Scientist: The target is the HTH araC/xylS-type domain-containing protein: MNPGAPEVALDRVPIGLDDLVRWVWTARWDVPPGRTVRQRVLQYPAFNLVTDPVTATLHGPRTGVDVRELAGRSWVVGVLLRPGATPLFTATAPAALRGTAEEVRGAPVAELTAAVAGGDPAATVRDWLAPLAGRVTDAGRLVNRACALAESRADVLRADQLADLVGVAPRTLERLVRGHVGLTPLWLIECRRLQHAAAVLRTDPDTALAGLAADLGYADQAHFTRRYRAVLGETPGATRQAARAAG

The starting nanobody, numbered sequentially, is: QVQLQESGGGLVQAGGSLRLSCAASGRDFRISRAGWFRKAPGKEREFVAAIGRSADSTYYADSVKGRFAFSRDNAKNTVYLQMNSLKPEDTAVYYCVALILKPGSKSSNSLSFYWGQGTQVTVSS

The two are predicted to dock like this:
């Protein structure tokens, strides 16, 4: 998730609506006048429903690194959605929202403002979203399972393996994942593999890159490096150097 | 240096109207999304209204719905709160909040929110 900056307070809380919401997160900041904090946001292949002091927006997944500029004094409350929740919040095709956002009606901006000031924003979100919990469809729950397996199972390297695990044909899985996430099952698997590679490099920066690429199923180191940079926004070498500098 | 400048507050009799304005100072900074909050003595600050990037994306607290209208003029880089049928309970300091885009900033990547100093609205019976 986001690396902490001294001017930014961030927390994450699960809210018990597991078919609908992965967690609620809250960020608060008070940046001194004339300064801007640039915050790197690691991408999840998921929709994010973000409320600020003035509106709420539904953010589609991004396929690369995102940088947020924070200035002034404010807050946001975000809801990291499960894929099955997407149709409950928008009629727009998920692929059309990739890398962009649309405004959302009905968010409890007034209640969230009060909750950030002295209450519990996660509880406010739970009360708001609880009526929707029973409306996630069987197809939505299947996509939820597929995304969870793609995230958790290191032995899943191909889309057909994922389709087998959830009990559908590969073409059916692709249709359902595209229809709820706006990305492919293979992309979900690749995102996990590359984030795992980054974790390995941070823990053991001397790891040979060619070996890492091979262990993760890439054709060669050049292919791995290209995909790593495209998804994580830096080269594996840069991750290695940063890990060595941190010691 | 970005500042929000509120204007239009004052004293008005019940049933009257006021129009609040909020503009960003500083060259080339643009107001994107904006809102109004108010603080009355002995009460917590409460949400009044919000407007998105589109003039059609407006939201109101129940206590002001139908009486207040939020609008924007992008050419003047200014947002307005038209307050009609004012009641003594509308008496408060009104604060503007806005997402301010500096030159070169992308709207989807900016969380640069600024608050105004507030403008007093007093509604006499």
């Amino acid at each position: 998730m986001n690396p902490g900056a001294p001017e930014v307070a961030l927390d994450r809380v699960p809210i018990g609506l597991d078919d609908l919401v992965r967690w609620v997160w809250t960020a608060r900041w008070d940046v001194p006048p004339g300064r801007t904090v640039r915050q790197r946001v690691l991408q999840y292949p998921a929709f994010n429903l973000v409320t600020d002091p003035v509106t709420a927006t539904l953010h589609g997944p991004r396929t690369g690194v995102d940088v947020r500029e924070l200035a002034g004094r404010s807050w946001v409350v975000g809801v990291l959605l499960r894929p099955g929740a997407t149709p409950l919040f928008t009629a727009t095709a998920p692929a059309a929202l990739r890398g962009t956002a649309e405004e959302v009606r009905g968010a409890p901006v007034a209640e969230l403002t009060a909750a950030v000031a002295g209450g519990d924003p996660a509880a406010t979100v739970r009360d708001w979203l609880a009526p929707l919990a029973g409306r996630v469809t069987d197809a939505g729950r299947l996509v939820n399972r597929a995304c969870a397996l793609a995230e958790s199972r290191a032995d899943v390297l191909r889309a057909d393996q994922l389709a087998d695990l959830v009990g559908v044909a590969p073409r059916t899985l692709e249709r359902l994942v595209r229809g709820h996430v706006g990305l492919t099952p293979l992309w979900l698997i690749e995102c996990r593999r590359l984030q795992h590679a980054a974790a390995v490099l941070r823990t053991d920066p001397d790891t040979a890159l060619a070996g890492l690429a091979a262990d993760l199923g890439y054709a060669d180191q050049a292919h791995f490096t290209r995909r790593y940079r495209a998804v994580l926004g830096e080269t594996p070498g840069a991750t290695r150097q940063a890990a060595r500098a941190a010691g | 240096q970005v500042q929000l400048q509120e204007s239009g507050g004052g004293l008005v009799q019940a049933g009257g109207s006021l129009r609040l304005s909020c503009a960003a100072s500083g060259r080339d900074f643009r107001i994107s999304r904006a809102g109004w909050f108010r603080k009355a003595p002995g009460k917590e600050r409460e949400f009044v209204a919000a407007i998105g990037r589109s003039a059609d994306s407006t939201y109101y607290a129940d206590s002001v719905k139908g009486r207040f209208a939020f609008s924007r003029d992008n050419a003047k880089n200014t947002v307005y709160l038209q307050m009609n049928s004012l009641k003594p309970e509308d008496t408060a300091v009104y604060y503007c909040v806005a997402l301010i885009l500096k030159p070169g900033s992308k709207s989807s990547n900016s969380l640069s929110f600024y608050w105004g100093q507030g403008t007093q609205v007093t509604v006499s019976s």

Colleague: All structures here are predicted, and every binding outcome is computed from them rather than measured.

Scientist: What's the predicted effect of S112F on binding?

Colleague: Positive. In the binder's CDR3, S112 only grazes the target's E69, L70 and A71. Phenylalanine packs against all three and reaches T36, probably covering surface that serine leaves exposed. Binder L111 also gains a backbone hydrogen bond with target A71. This mutant becomes the incumbent.

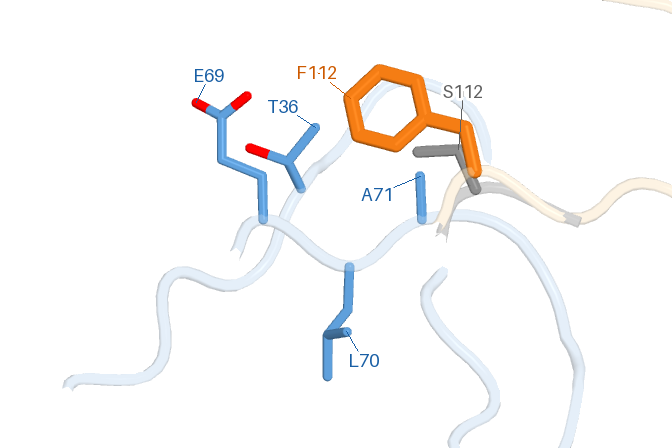
S112F beside target T36, E69, L70 and A71, with the old side chain gray, the new one orange and target residues blue. Dashes in these pictures mark polar contacts in a single prediction; a bond that most other predictions lack is treated as absent in the text.

Scientist: What's the computed outcome of T58V+S110D+F112P?

Colleague: A large reduction, with no reliable docking. T58, in CDR2, has little contact to lose. However, D110 puts a negative charge where serine hydrogen-bonds to the target's acidic E69, and proline removes the F112 ring while constraining the backbone. Either could hurt, but their effects can't be separated.

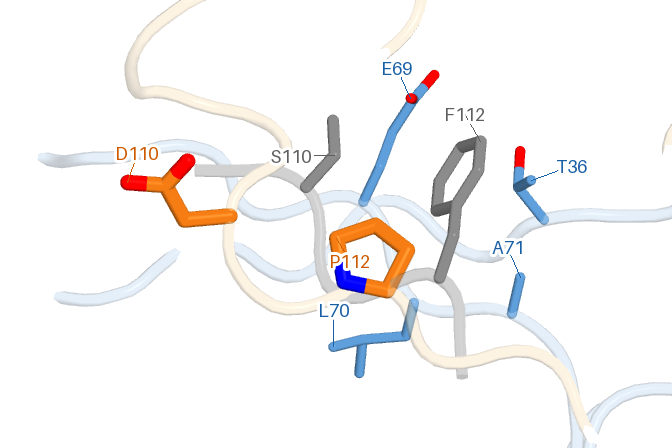
F112P and S110D with target T36, E69, L70 and A71.

Scientist: Where does F112Y stand relative to the incumbent?

Colleague: Far behind in the prediction, which finds no convincing complex. Tyrosine adds only a hydroxyl, so perhaps the ring's site against target T36 and E69 through A71 lacks room or a partner for that polar group.

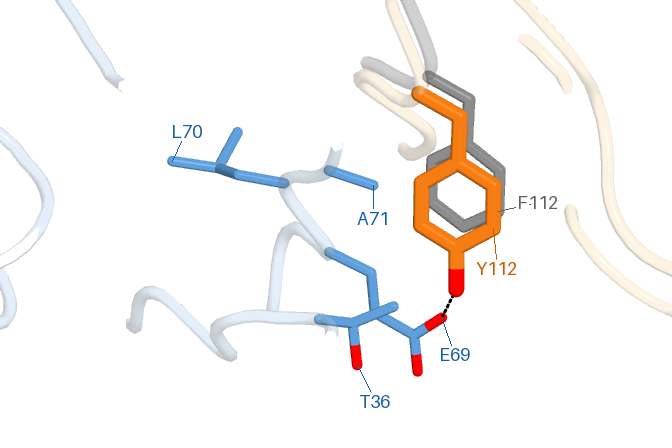
F112Y with target T36, E69, L70 and A71.

Scientist: Verdict on Y59L+F112K+F113I?

Colleague: Strongly detrimental, as modelled, with no dependable binding mode. Three aromatic residues go at once: CDR2's Y59, which hydrogen-bonds to target E103; F112, replaced by a flexible, charged chain; and F113, which rests on target W29, D52, P53, V54 and S74. None can be blamed individually.

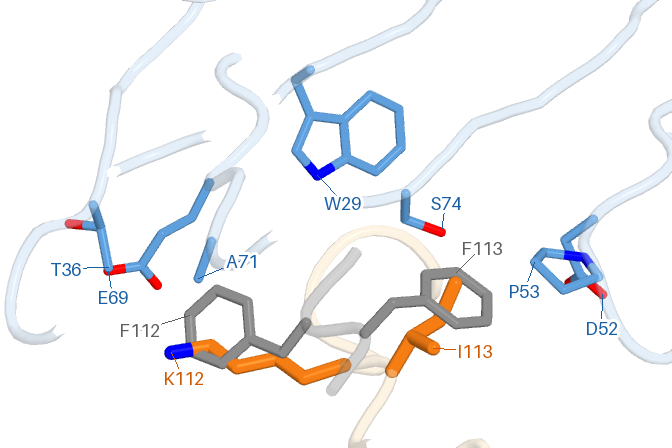
F113I and F112K with target W29, T36, D52, P53, E69, A71 and S74.

Scientist: Would A55D+L101G+F112N make predicted binding worse or better?

Colleague: Much worse, and the placement becomes uncertain. Neither A55 in CDR2 nor L101 in CDR3 touches the target consistently. Exchanging the F112 ring for a small polar amide is the obvious suspect, although glycine could also loosen the loop.

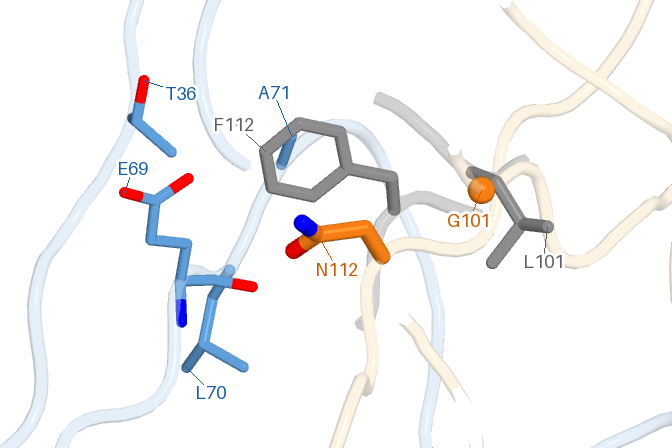
F112N and L101G with target T36, E69, L70 and A71.

Scientist: True or false: L99E+L111Q+F113T makes this a weaker binder.

Colleague: True, it is predicted to be far weaker, without a credible docked structure. Three hydrophobic CDR3 residues become polar or charged. L99 has no stable contact here, but L111 lies against target W29 and L70, and F113 shares W29. Together, the substitutions probably strip too much nonpolar surface from the loop.

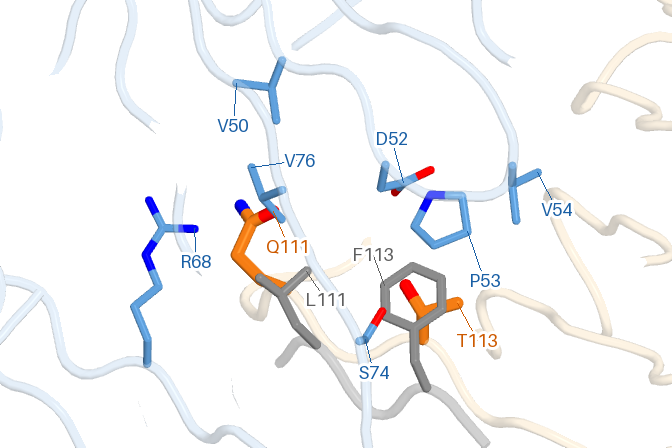
F113T and L111Q with target V50, D52, P53, V54, R68, S74 and V76.

Scientist: What's the expected effect of F113D?

Colleague: Very negative, with no trustworthy arrangement of the pair. Aspartate would bring a charge near the target's acidic D52 and nonpolar P53 and V54. That mismatch may also disrupt this position's backbone hydrogen bonds with target A71 and R73.

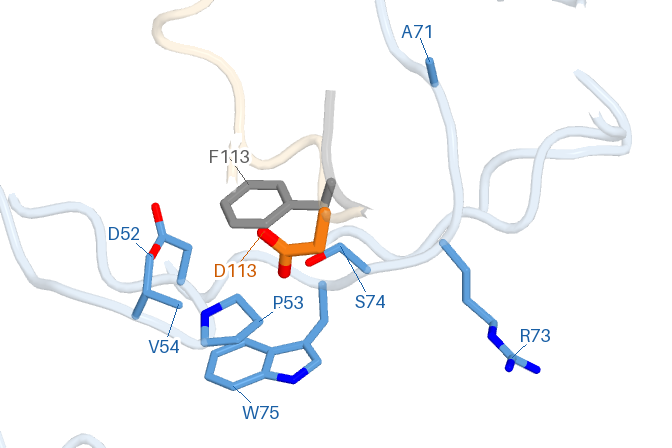
F113D, laid onto the incumbent's pose, with target D52, P53, V54, A71, R73, S74 and W75.

Scientist: What's the predicted outcome of D56S?

Colleague: No meaningful shift. In CDR2, D56 just brushes target R105, and serine makes no lasting contact, so the charge seems to contribute little. The incumbent keeps D56.

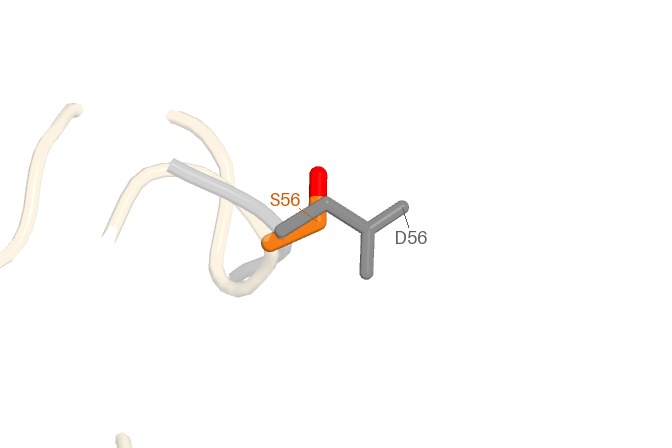
D56S, with no target residue close enough to draw.

Scientist: Where does F113V stand against the incumbent?

Colleague: Ahead, by prediction. Valine gives up the ring's contacts with target W29, D52, P53 and V54, but keeps the packing on S74 and the backbone bonds with A71 and R73. Binder L99 now settles against target V54. A compact, nonpolar, beta-branched residue may suit this strand-like pairing while letting its neighbors fit better. This is the new incumbent.

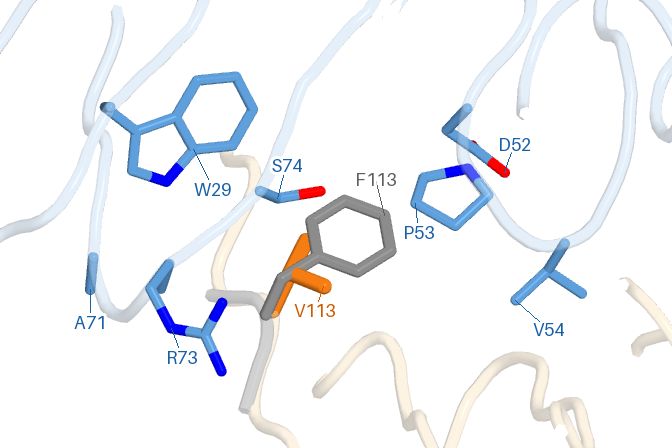
F113V with target W29, D52, P53, V54, A71, R73 and S74.

Scientist: Verdict on G35T?

Colleague: Highly detrimental in the model, which no longer places the binder with confidence. G35, in CDR1, lies just within reach of target V54. A branched side chain there may crowd the interface or disturb the nanobody's own packing.

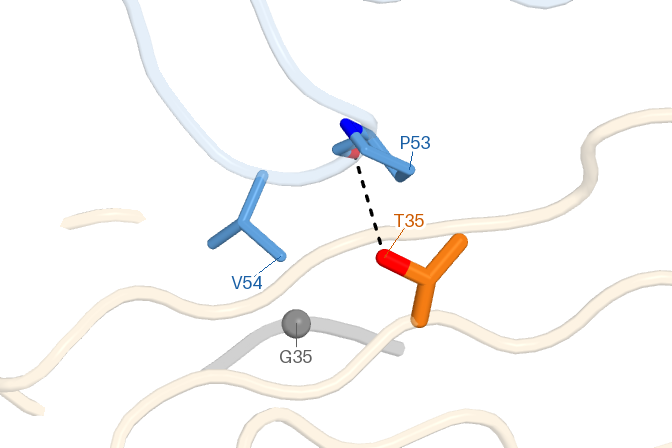
G35T with target P53 and V54.

Scientist: Would L111F make binding worse or better?

Colleague: Worse, computationally. Phenylalanine retains leucine's packing on target W29 and L70 and its backbone bonds with E69 and A71, and even adds V76. The contacts don't explain the decline, and L111 stays.

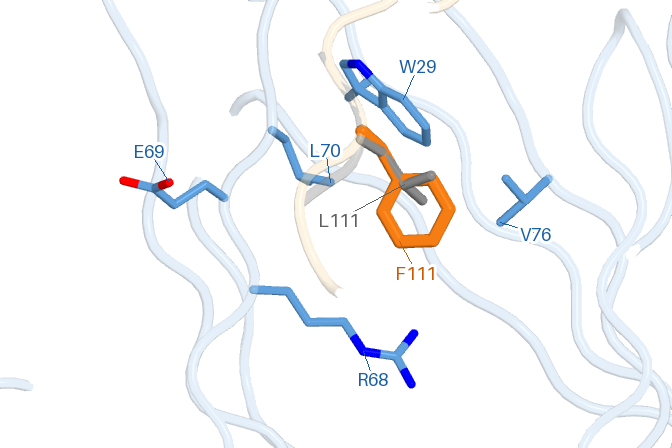
L111F with target W29, R68, E69, L70 and V76.

Scientist: True or false: A50L+S107T+S108Q weakens binding.

Colleague: True, the predicted loss is large, and no clear binding mode remains. A50, in CDR2, sits against target V54, where leucine may be too bulky. In CDR3, S107 has no persistent contact and S108 only skims target R62. Crowding is plausible, but this mutant doesn't isolate it.

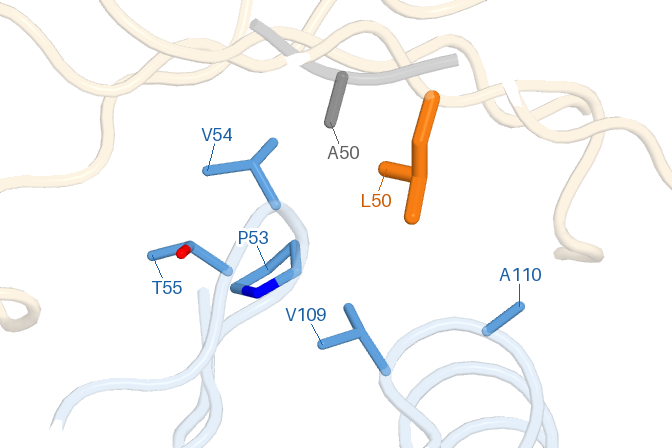
A50L with target P53, V54, T55, V109 and A110.

Scientist: What's the predicted effect of S107T alone?

Colleague: Neutral. Neither side chain engages the target steadily. Hydrogen bonds from binder N109 to target D66 and binder S110 to target E69 disappear at no evident cost. This points toward A50L or S108Q as the trouble in the previous mutant. The incumbent is unchanged.

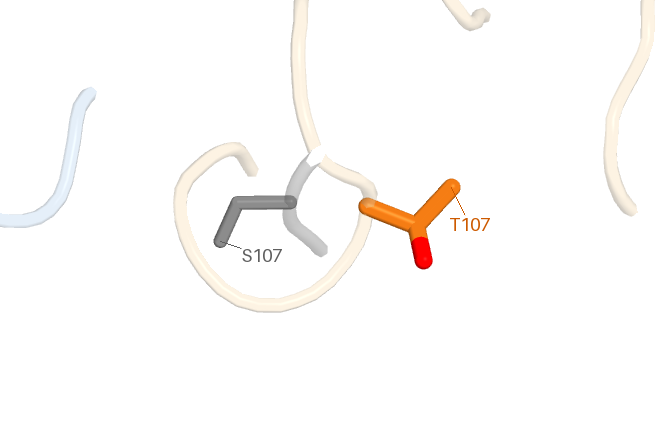
S107T, with the old binder laid onto the new pose and no target residue close enough to draw.

Scientist: What's the computed outcome of R53Y+S54K+N109Y?

Colleague: An improvement. In CDR2, R53 and S54 have no regular contacts, whereas Y53 packs against target E103 and hydrogen-bonds to it through the backbone, and K54 grazes it. In CDR3, position 109 leaves target D66 and R68 to lay its new ring on T57 and H59, while binder S110 and L111 lose their hydrogen bonds with target E69. The aromatic packing may outweigh those losses, though no single substitution can take the credit. All three enter the incumbent.

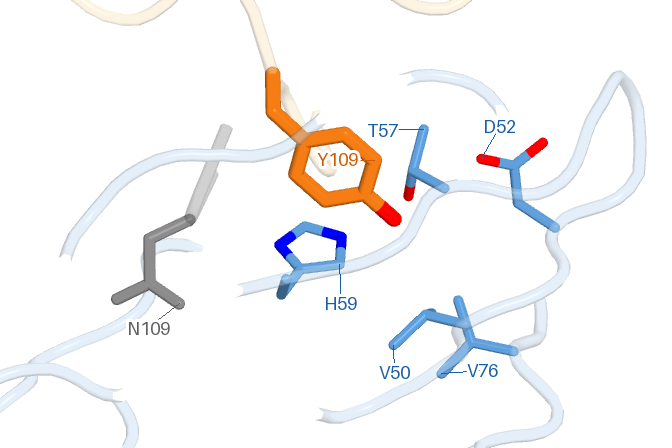
N109Y, with the old binder laid onto the new pose, near target V50, D52, T57, H59 and V76.

Scientist: Where does L99V stand relative to that incumbent?

Colleague: Far behind, as predicted. Leucine packs on target V54, which the shorter valine hardly reaches, and binder Y109 loses contact with target T57. Side-chain length appears to matter here, and regaining the backbone bond from binder L111 to target E69 doesn't compensate.

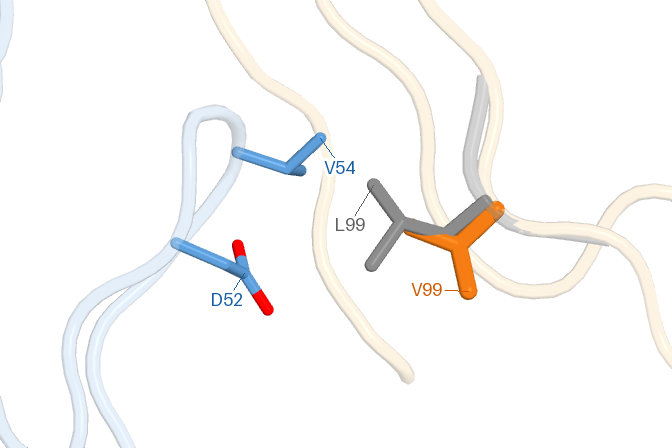
L99V with target D52 and V54.

Scientist: Verdict on Y109F?

Colleague: Strongly detrimental in the prediction. The ring keeps target H59 but trades T57 for R62 and R68, and binder F112 loses its packing on target L70. The hydroxyl may help position the ring, although no specific hydrogen bond accounts for that.

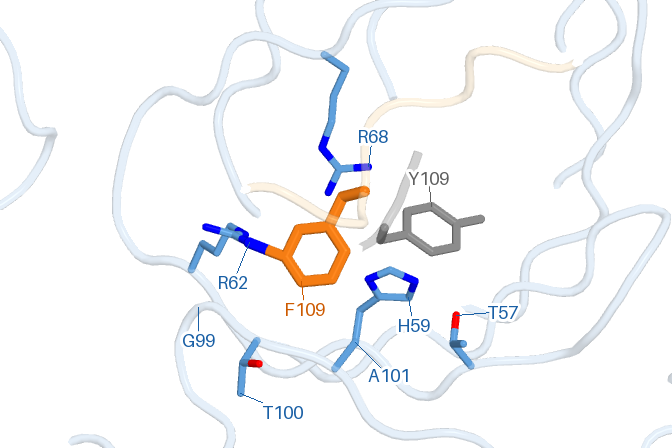
Y109F with target T57, H59, R62, R68, G99, T100 and A101.

Scientist: Which design is best overall?

Colleague: The one carrying R53Y+S54K+N109Y+F112's ring from S112F, together with F113V. It is predicted to bind far better than the start, with moderate confidence in the interface: QVQLQESGGGLVQAGGSLRLSCAASGRDFRISRAGWFRKAPGKEREFVAAIGYKADSTYYADSVKGRFAFSRDNAKNTVYLQMNSLKPEDTAVYYCVALILKPGSKSSYSLFVYWGQGTQVTVSS

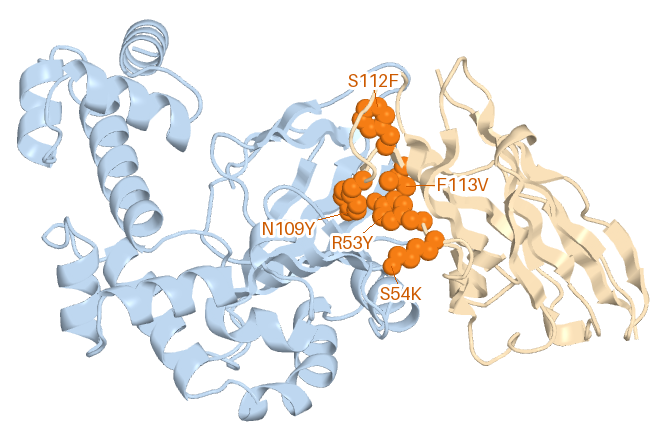
The final complex, with the target pale blue, the binder pale orange and side chains differing from the start as orange spheres.

Scientist: What does this target want from a binder?

Colleague: The predictions favor a CDR3 that pairs its backbone with target A71 and R73 and presents well-fitted, largely nonpolar side chains. That means leucine at binder 111 against target W29 and L70, phenylalanine at 112 against T36 and E69 through A71, and compact valine at 113 against S74. They also favor leucine at 99 to reach target V54, and tyrosine at 109 on T57 and H59.

Around this core, binder R33 and K102 form salt bridges with target D52 and E69, respectively, and binder Y53 and S57 engage target E103. The framework's F37, F47 and W115 cover target P53, V109, A110 and T113, though these supporting residues are not varied individually.

The predictions argue against charge at binder 113, a ring at 111, a shorter chain at 99, and extra bulk at 35 and possibly 50. Even a hydroxyl matters: it is disfavored on the ring at 112 and favored on the ring at 109.